# Mutations in a minibinder against a URO-D domain-containing protein

The target was a uroporphyrinogen decarboxylase (URO-D) domain-containing protein from *Exiguobacterium*.

Target sequence: MSETLERYPPDQFMIPCHLIGKNFSPRVASEKTGIRFYTQTEVGEMERIGKQIATHGHASFEPPMEFQQMENPYIGLFWMVDTLTEHIDTLRSCGADHIYIDLGVIYYGDLKLGFDPDFLMKLANLKIEFWISGYEEKGENS

Starting binder sequence: GRRVFRLTDYDLIRPLNLFDRFDYEAETFGLSSEFADLVRRLEDLLERLVEVKDDEAEAASLFEEAHEVIVELFRVRREELQ

The predicted pose of the binder on its target:
């Protein structure tokens, strides 16, 4: 057995925010908010999978990479909620009528999450969906 | 035992979002050919899922395979982004 069994890797968070709307323009939203989307599709463009013409605009963004590399995995999530708090009205005015965070947690052993009341209140005030997806990482010698 | 599986647009949302993310990371951070090959395999599985969503048994098998590829992508990603 490897010496690494004495220390499990910290959980990883992937913290995308997804925006969708039948009248949503990611280009306009990016111009107005300064948010950089790592993927975006305008209405009328070809979808990557299935090769269908998009009937809805959609886009996704993540916290800056430096927040994703910190030992405290919650820092990027706090950034996301604060960023959405600043821009949610503008994003909705651009046609994003479905906005959600899909928190991905890559964990070893037990999945454990904790959220303080101030975070939960900020999240609720956004009136968005908050999804959680757990992905258990199995060790080679487990 | 009864096995029932129904594919919906909701079932595809998360794998599609993860594919977009992994594809972006492969291009942007210059990740390995191993990572890129897994991204292409995920893409192929998702294309098949869109095509065969009315065949519940095949769709269930494809989802299981896609999940395994996603977990492997996370493992390789952790090693390469360190």
């Amino acid at each position: 057995m490897s010496e690494t069994l004495e220390r499990y890797p910290p959980d990883q968070f992937m913290i995308p925010c997804h925006l969708i709307g039948k009248n949503f323009s990611p280009r306009v939203a990016s111009e107005k908010t300064g948010i950089r989307f790592y993927t975006q599709t305008e209405v009328g463009e070809m979808e990557r999978i299935g090769k269908q013409i998009a009937t809805h605009g959609h886009a996704s963004f993540e916290p800056p990479m430096e927040f994703q590399q910190m030992e405290n995995p919650y820092i990027g999530l706090f950034w996301m909620v604060d960023t959405l708090t600043e821009h949610i009205d503008t994003l909705r005015s651009c046609g994003a009528d479905h906005i959600y965070i899909d928190l991905g947690v890559i964990y070893y052993g037990d999945l454990k999450l904790g959220f303080d009341p101030d975070f939960l209140m900020k999240l609720a005030n956004l009136k968005i969906e908050f999804w959680i997806s757990g992905y258990e990482e199995k060790g080679e010698n487990s | 035992g009864r096995r029932v599986f129904r594919l919906t647009d909701y079932d595809l949302i998360r794998p599609l979002n993860l594919f977009d993310r992994f594809d972006y990371e492969a291009e942007t951070f210059g990740l390995s050919s191993e990572f890129a090959d897994l991204v292409r395999r995920l893409e192929d599985l998702l294309e098949r899922l869109v095509e065969v969503k009315d065949d519940e048994a095949e769709a269930a098998s494809l989802f299981e395979e896609a999940h395994e590829v996603i977990v492997e992508l996370f493992r390789v990603r952790r090693e390469e982004l360190q």

All structures were predicted, and every verdict on binding was computed from them rather than measured.

## Round 1: R21A and R77N

R21, in the binder's first helix, lay against target M14, Y38 and E62, forming a salt bridge with E62 and a hydrogen bond with Q68. Binder R77, in the third helix, hydrogen-bonded to target Q12. Shortening both was predicted to impair binding, so the starting design remained the incumbent. A21 reached only Y38, and N77 had no stable partner. The lost reach and polar bonds probably outweighed a new salt bridge between binder D20 and target R48.

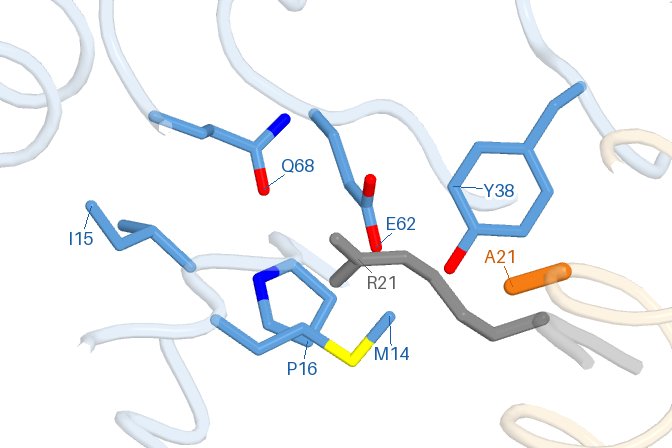
R21A with target M14, Y38, E62 and Q68, showing the old side chain in gray, the new one in orange and target residues in blue. Each close-up shows one of several predicted models, with close polar atoms joined by dashes; the description keeps to bonds found in a majority of the models.

## Round 2: Y24V and L46W

Binder Y24, in the first helix, rested on target Y38, while L46, in the second, only grazed target I49. The variant ranked far lower and was discarded. The model could not place it reliably on the target. Valine may have been too short to replace the aromatic contact, or tryptophan too bulky for its site.

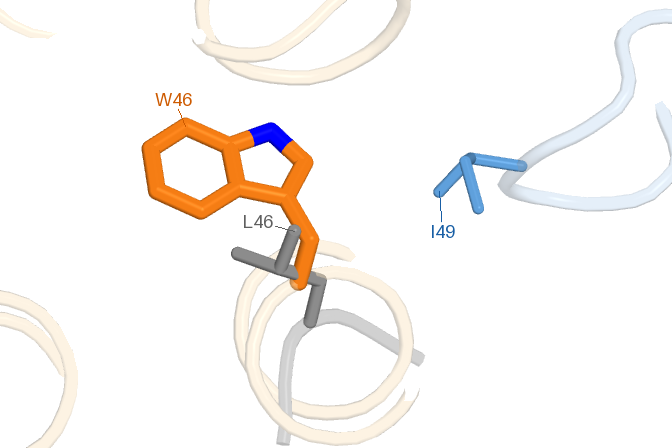
L46W beside target I49.

## Round 3: D23E and V50L

D23 in the binder's first helix formed a salt bridge with target R48, and V50 in its second lay just within reach of target I49 and G50. Lengthening both left predicted binding essentially unchanged, and the incumbent stood. E23 kept the bridge, suggesting that either acid could serve. L50 and binder E43 settled against I49, and the backbone of binder R75 bonded to target E137, without evident benefit.

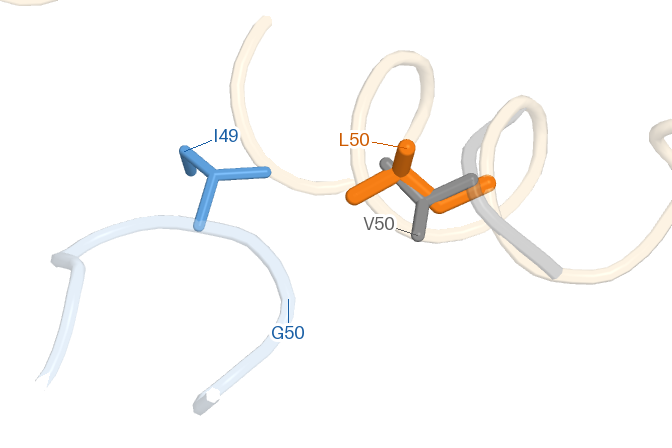
V50L near target I49 and G50.

## Round 4: R2D and E47N

Binder R2 sat in a loop without a persistent target contact. E47, in the second helix, touched target I49 and hydrogen-bonded to the G50 backbone. The pair ranked level with the incumbent and was not adopted. D2 stayed out of the interface, and N47 preserved both interactions, which apparently did not require a negative charge.

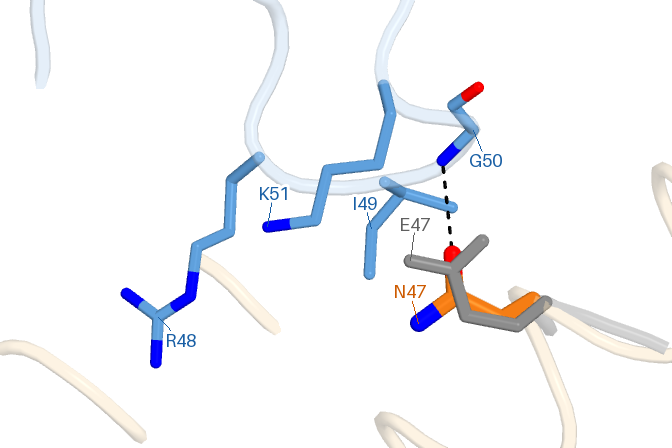
E47N with target R48, I49, G50 and K51.

## Round 5: R14Y and Y24F

R14, in the binder's first helix, engaged the target's strands through a salt bridge to D102, a hydrogen bond to S133 and packing on W131. Binder Y24 leaned on target Y38. By the model, this variant was less likely to bind, and it was set aside. Y14 lay against target Y100, D102 and W131 but reproduced neither polar bond, plausibly a poor exchange beside an acidic residue. F24 lost steady contact with Y38, so the missing hydroxyl may also have mattered.

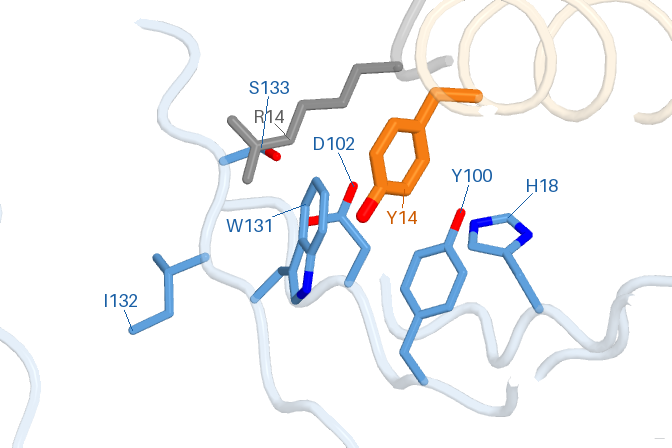
R14Y among target Y100, D102, W131 and S133.

## Round 6: R40H and F74N

Binder R40, in the second helix, lay near the like-charged target R48. F74, in the third, covered a hydrophobic patch formed by target M14, I106 and Y135. The mutant ranked lower and was rejected. H40 made no lasting contact, while N74 touched I106 and hydrogen-bonded to target Q12 but left M14 and Y135. Losing that nonpolar cover probably cost more than any relief of repulsion returned.

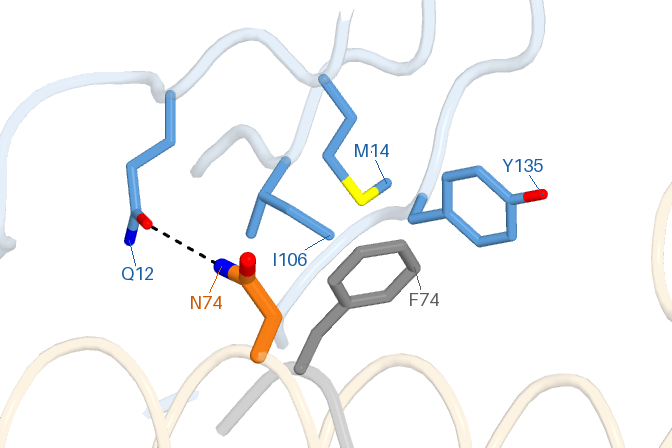
F74N with target Q12, M14, I106 and Y135.

## Round 7: Y24L and F74L

Leucine replaced two binder aromatics: Y24, which met target Y38, and F74, which met target M14, I106 and Y135. The change was predicted to impair binding and was not kept. L74 retained all three partners, whereas L24 no longer held Y38. Binder R14 also lost its packing on target W131, and binder R78 its contacts with target P10 and Q12. Position 24 was the likelier cause, though neither mutation was tested alone.

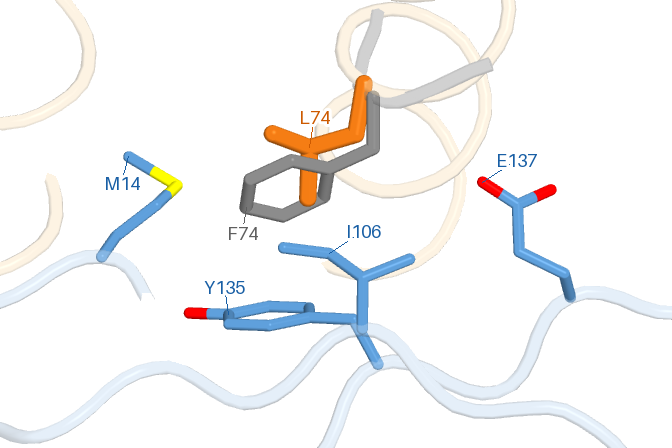
F74L against target M14, I106 and Y135.

## Round 8: N17V and E47D

N17, in the binder's first helix, sat against target H18 and hydrogen-bonded to both H18 and Y100. Binder E47 contacted target I49 and the G50 backbone. With both replaced, the design ranked lower and was dropped. V17 touched target P16 and H18, but its side chain could form no hydrogen bonds, a likely handicap beside these polar rings. D47 kept the G50 bond while losing I49, which may have added to the cost.

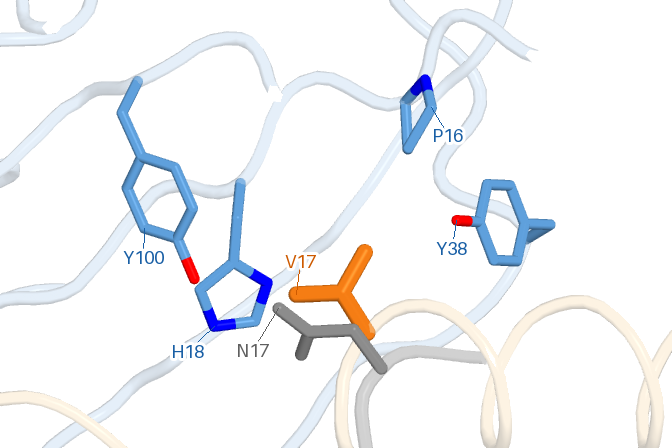
N17V near target P16, H18 and Y100.

## Round 9: E47N and F74L

Two earlier mutations were combined, at binder E47, beside target I49 and G50, and binder F74, on target M14, I106 and Y135. This design was more likely to bind, by the model, and became the incumbent. N47 maintained its predecessor's contacts, and L74 held M14 and Y135 but not I106. Binder R77 came to rest on M14, while binder I70 left Y135. The smaller leucine may have let the third helix settle differently, but the gain could not be assigned to either mutation.

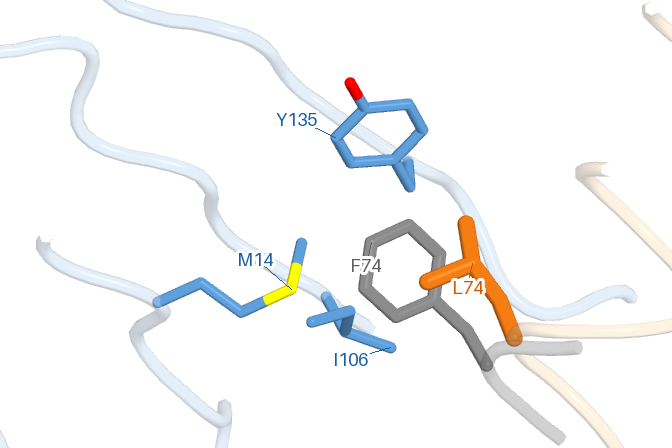
F74L with target M14, I106 and Y135.

## Round 10: N47P and R77T

In the new incumbent, N47 touched target I49 and bonded to the G50 backbone, and R77 lay on target M14. Replacing them was predicted to impair binding severely, and neither change was retained. No credible bound arrangement emerged. Proline could have distorted the second helix while removing the hydrogen bond, and threonine probably lacked the length to reach M14.

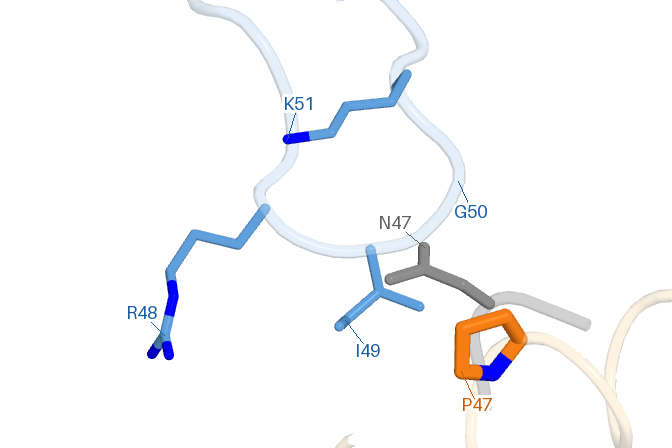
N47P with target R48, I49, G50 and K51.

## Round 11: Y24T and R77V

Binder Y24 and R77, which lay against target Y38 and M14 respectively, were exchanged for short, branched residues. The result ranked far below the incumbent and was abandoned. Its position on the target was too uncertain for contacts to be read. Both replacements offered less reach and are relatively poor helix formers, and either property could have contributed.

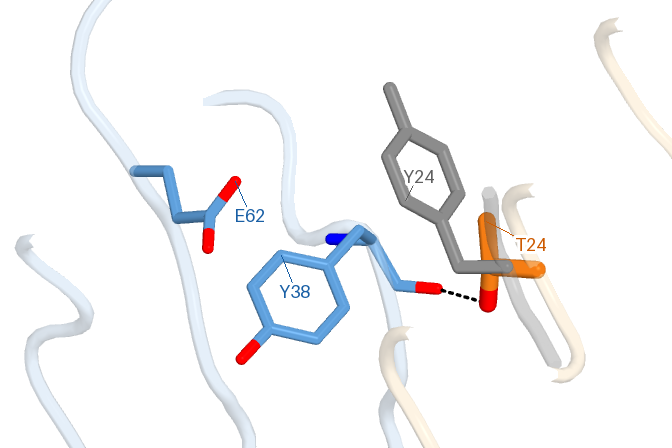
Y24T near target Y38 and E62.

## Round 12: Y24A and L74N

Here the binder gave up Y24, the partner of target Y38, and L74, the partner of target M14 and Y135. The model judged it much less likely to bind, leaving the incumbent in place. Again there was no dependable complex to inspect. Stripping nonpolar surface from two helices at once may have left too little to hold the binder's orientation.

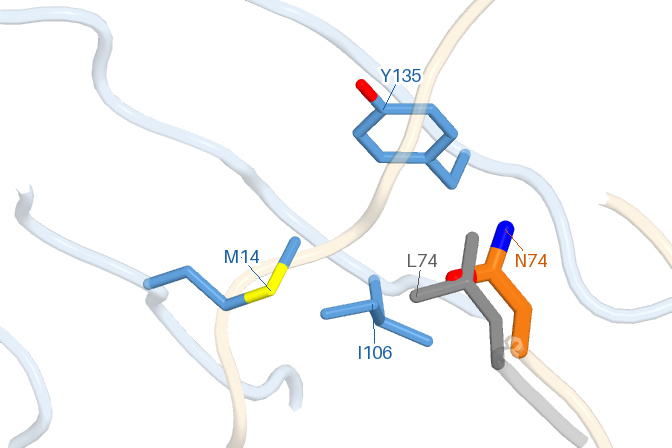
L74N with target M14, I106 and Y135, the variant overlaid on the earlier design's pose.

## Round 13: L46M and L81H

Binder L46 now packed against target I49, while L81, late in the third helix, just brushed target Q69. This pair ranked lower and was not carried forward. M46 still met I49, and H81 had no consistent partner. Elsewhere, binder F29 lost target M65 and binder R77 lost target M14, suggesting a shift in packing that the mutated residues' own contacts did not explain.

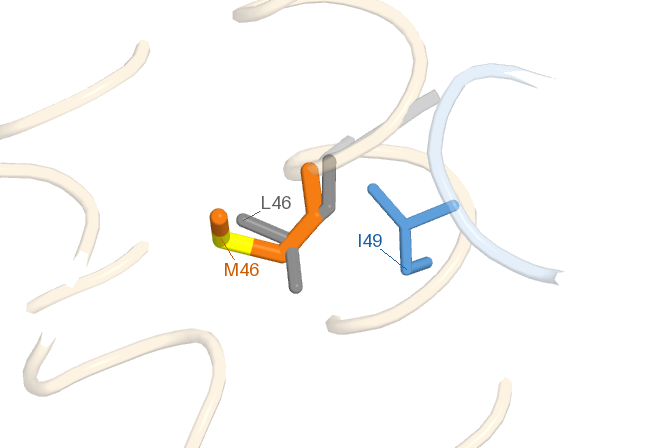
L46M beside target I49.

## Round 14: Y10Q and H67R

Y10, in the binder's first helix, lay against target W131, and H67, in the third, had no stable contact in the incumbent. The mutations were predicted to improve binding, and both were adopted. Neither Q10 nor R67 engaged the target steadily, although binder L18 gained contact with target M14. The tyrosine was evidently dispensable in this combination, but the contacts offered little explanation for the improvement.

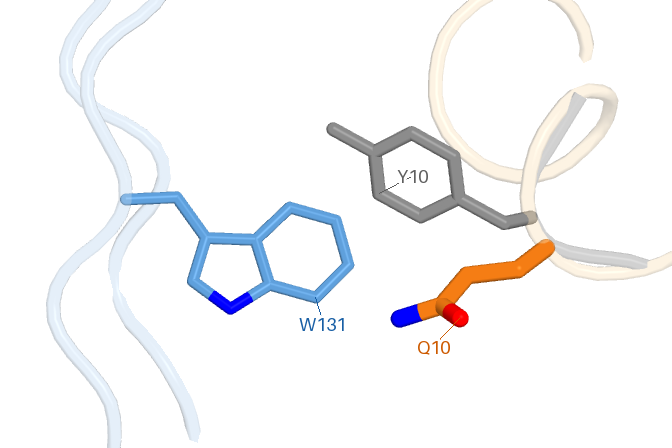
Y10Q near target W131.

## Round 15: F19L and N47Y

Binder F19, in the first helix, lay across target R48 and I49, and binder N47 met I49 and the G50 backbone. The variant fell far down the ranking and was rejected. L19 kept only R48, Y47 touched I49 without the backbone bond, and binder L46 lost I49 too. A looser grip on this target loop was the probable cause, despite new contacts from binder D20 to R48 and binder I70 to target Y135.

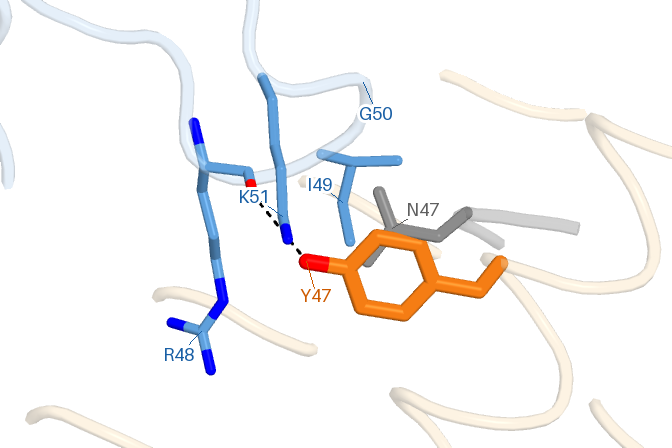
N47Y with target R48, I49, G50 and K51.

## Round 16: R3E and L16I

Binder R3 occupied a loop with no steady target partner, and L16, in the first helix, rested on target I49. The mutant ranked higher and replaced the incumbent. E3 remained outside the interface, and I16 kept I49. Binder N47 added a hydrogen bond to the backbone of target R48, and binder V50 closed onto target G50. Isoleucine may have seated this loop more snugly, although the charge reversal could also have contributed.

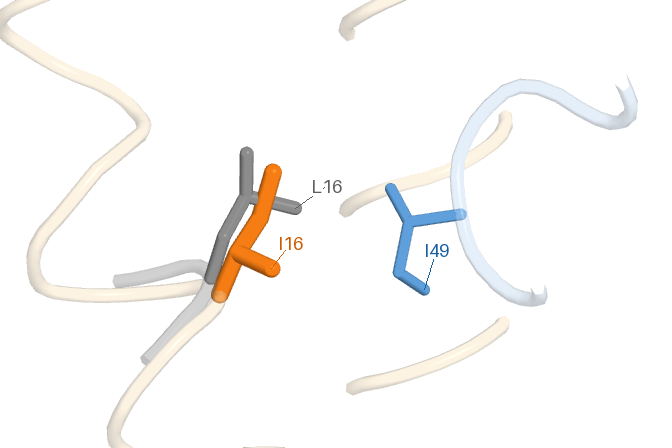
L16I against target I49.

## Round 17: E25D and L31M

E25, in the binder's first helix, lay close to the likewise negative target E62, while binder L31, in a loop, made no regular contact. Predicted binding was about the same, so the incumbent was retained. Neither new residue engaged the target. Any relief of repulsion may have been offset as binder L74 and R77 lost target M14 and binder R78 lost its bond to target P10.

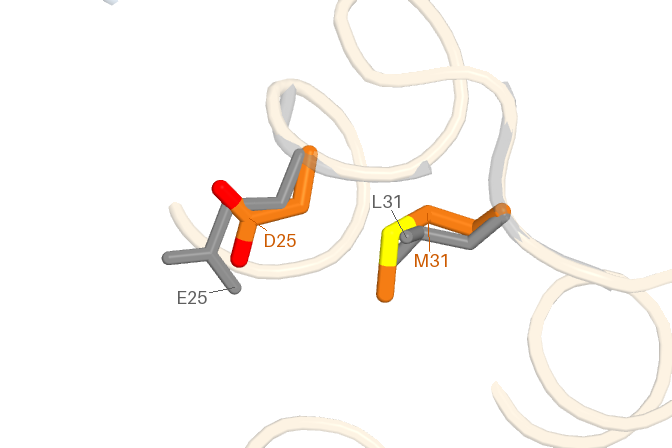
E25D and L31M, with no target residue close enough to be drawn.

## The final design

The best design came from round 16 and carried R3E, Y10Q, L16I, E47N, H67R and F74L. It ranked far higher than the starting binder, and its interface was predicted with confidence.

Final binder sequence: GREVFRLTDQDLIRPINLFDRFDYEAETFGLSSEFADLVRRLEDLLNRLVEVKDDEAEAASLFEEAREVIVELLRVRREELQ

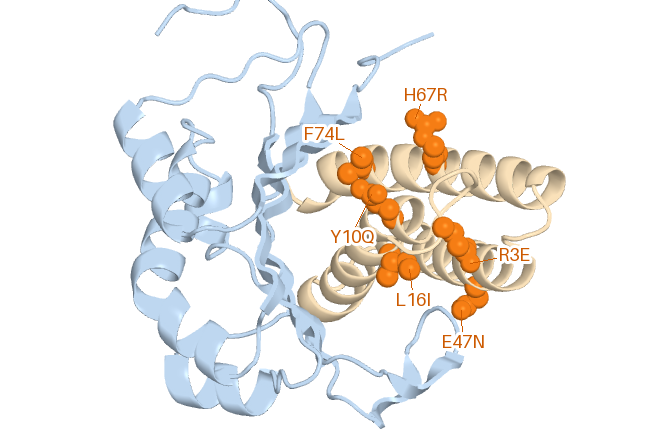
The final complex, with the target in pale blue, the binder in pale orange and side chains that differ from the start as orange spheres.

## What the predictions favored

Because mutations came in pairs, these preferences were inferences. The binder's first helix carried most of the interface. The predictions favored arginine at 14 for target D102, W131 and S133, asparagine at 17 for target H18 and Y100, and arginine at 21 for target E62 and Q68. Tyrosine suited position 24, beside target Y38: every variant replacing it ranked lower, even with phenylalanine.

The target's R48–G50 loop was best served by nonpolar binder residues, namely I16, F19 and L46, with acids at 23 and 43 for R48 and an asparagine at 47 bonding to its backbone. On the third helix, the predictions favored a hydrophobic residue at 74, leucine in the best design, over target M14, I106 and Y135, supported by the long arginines at 77 and 78.

The changes to avoid, by the model, were those that traded the first helix's polar bonds for packing alone, shortened residues 24 or 77, put asparagine at 74, or placed proline or tyrosine at 47. Variants that eased like-charge pairs or merely added contacts were not reliably predicted to bind better.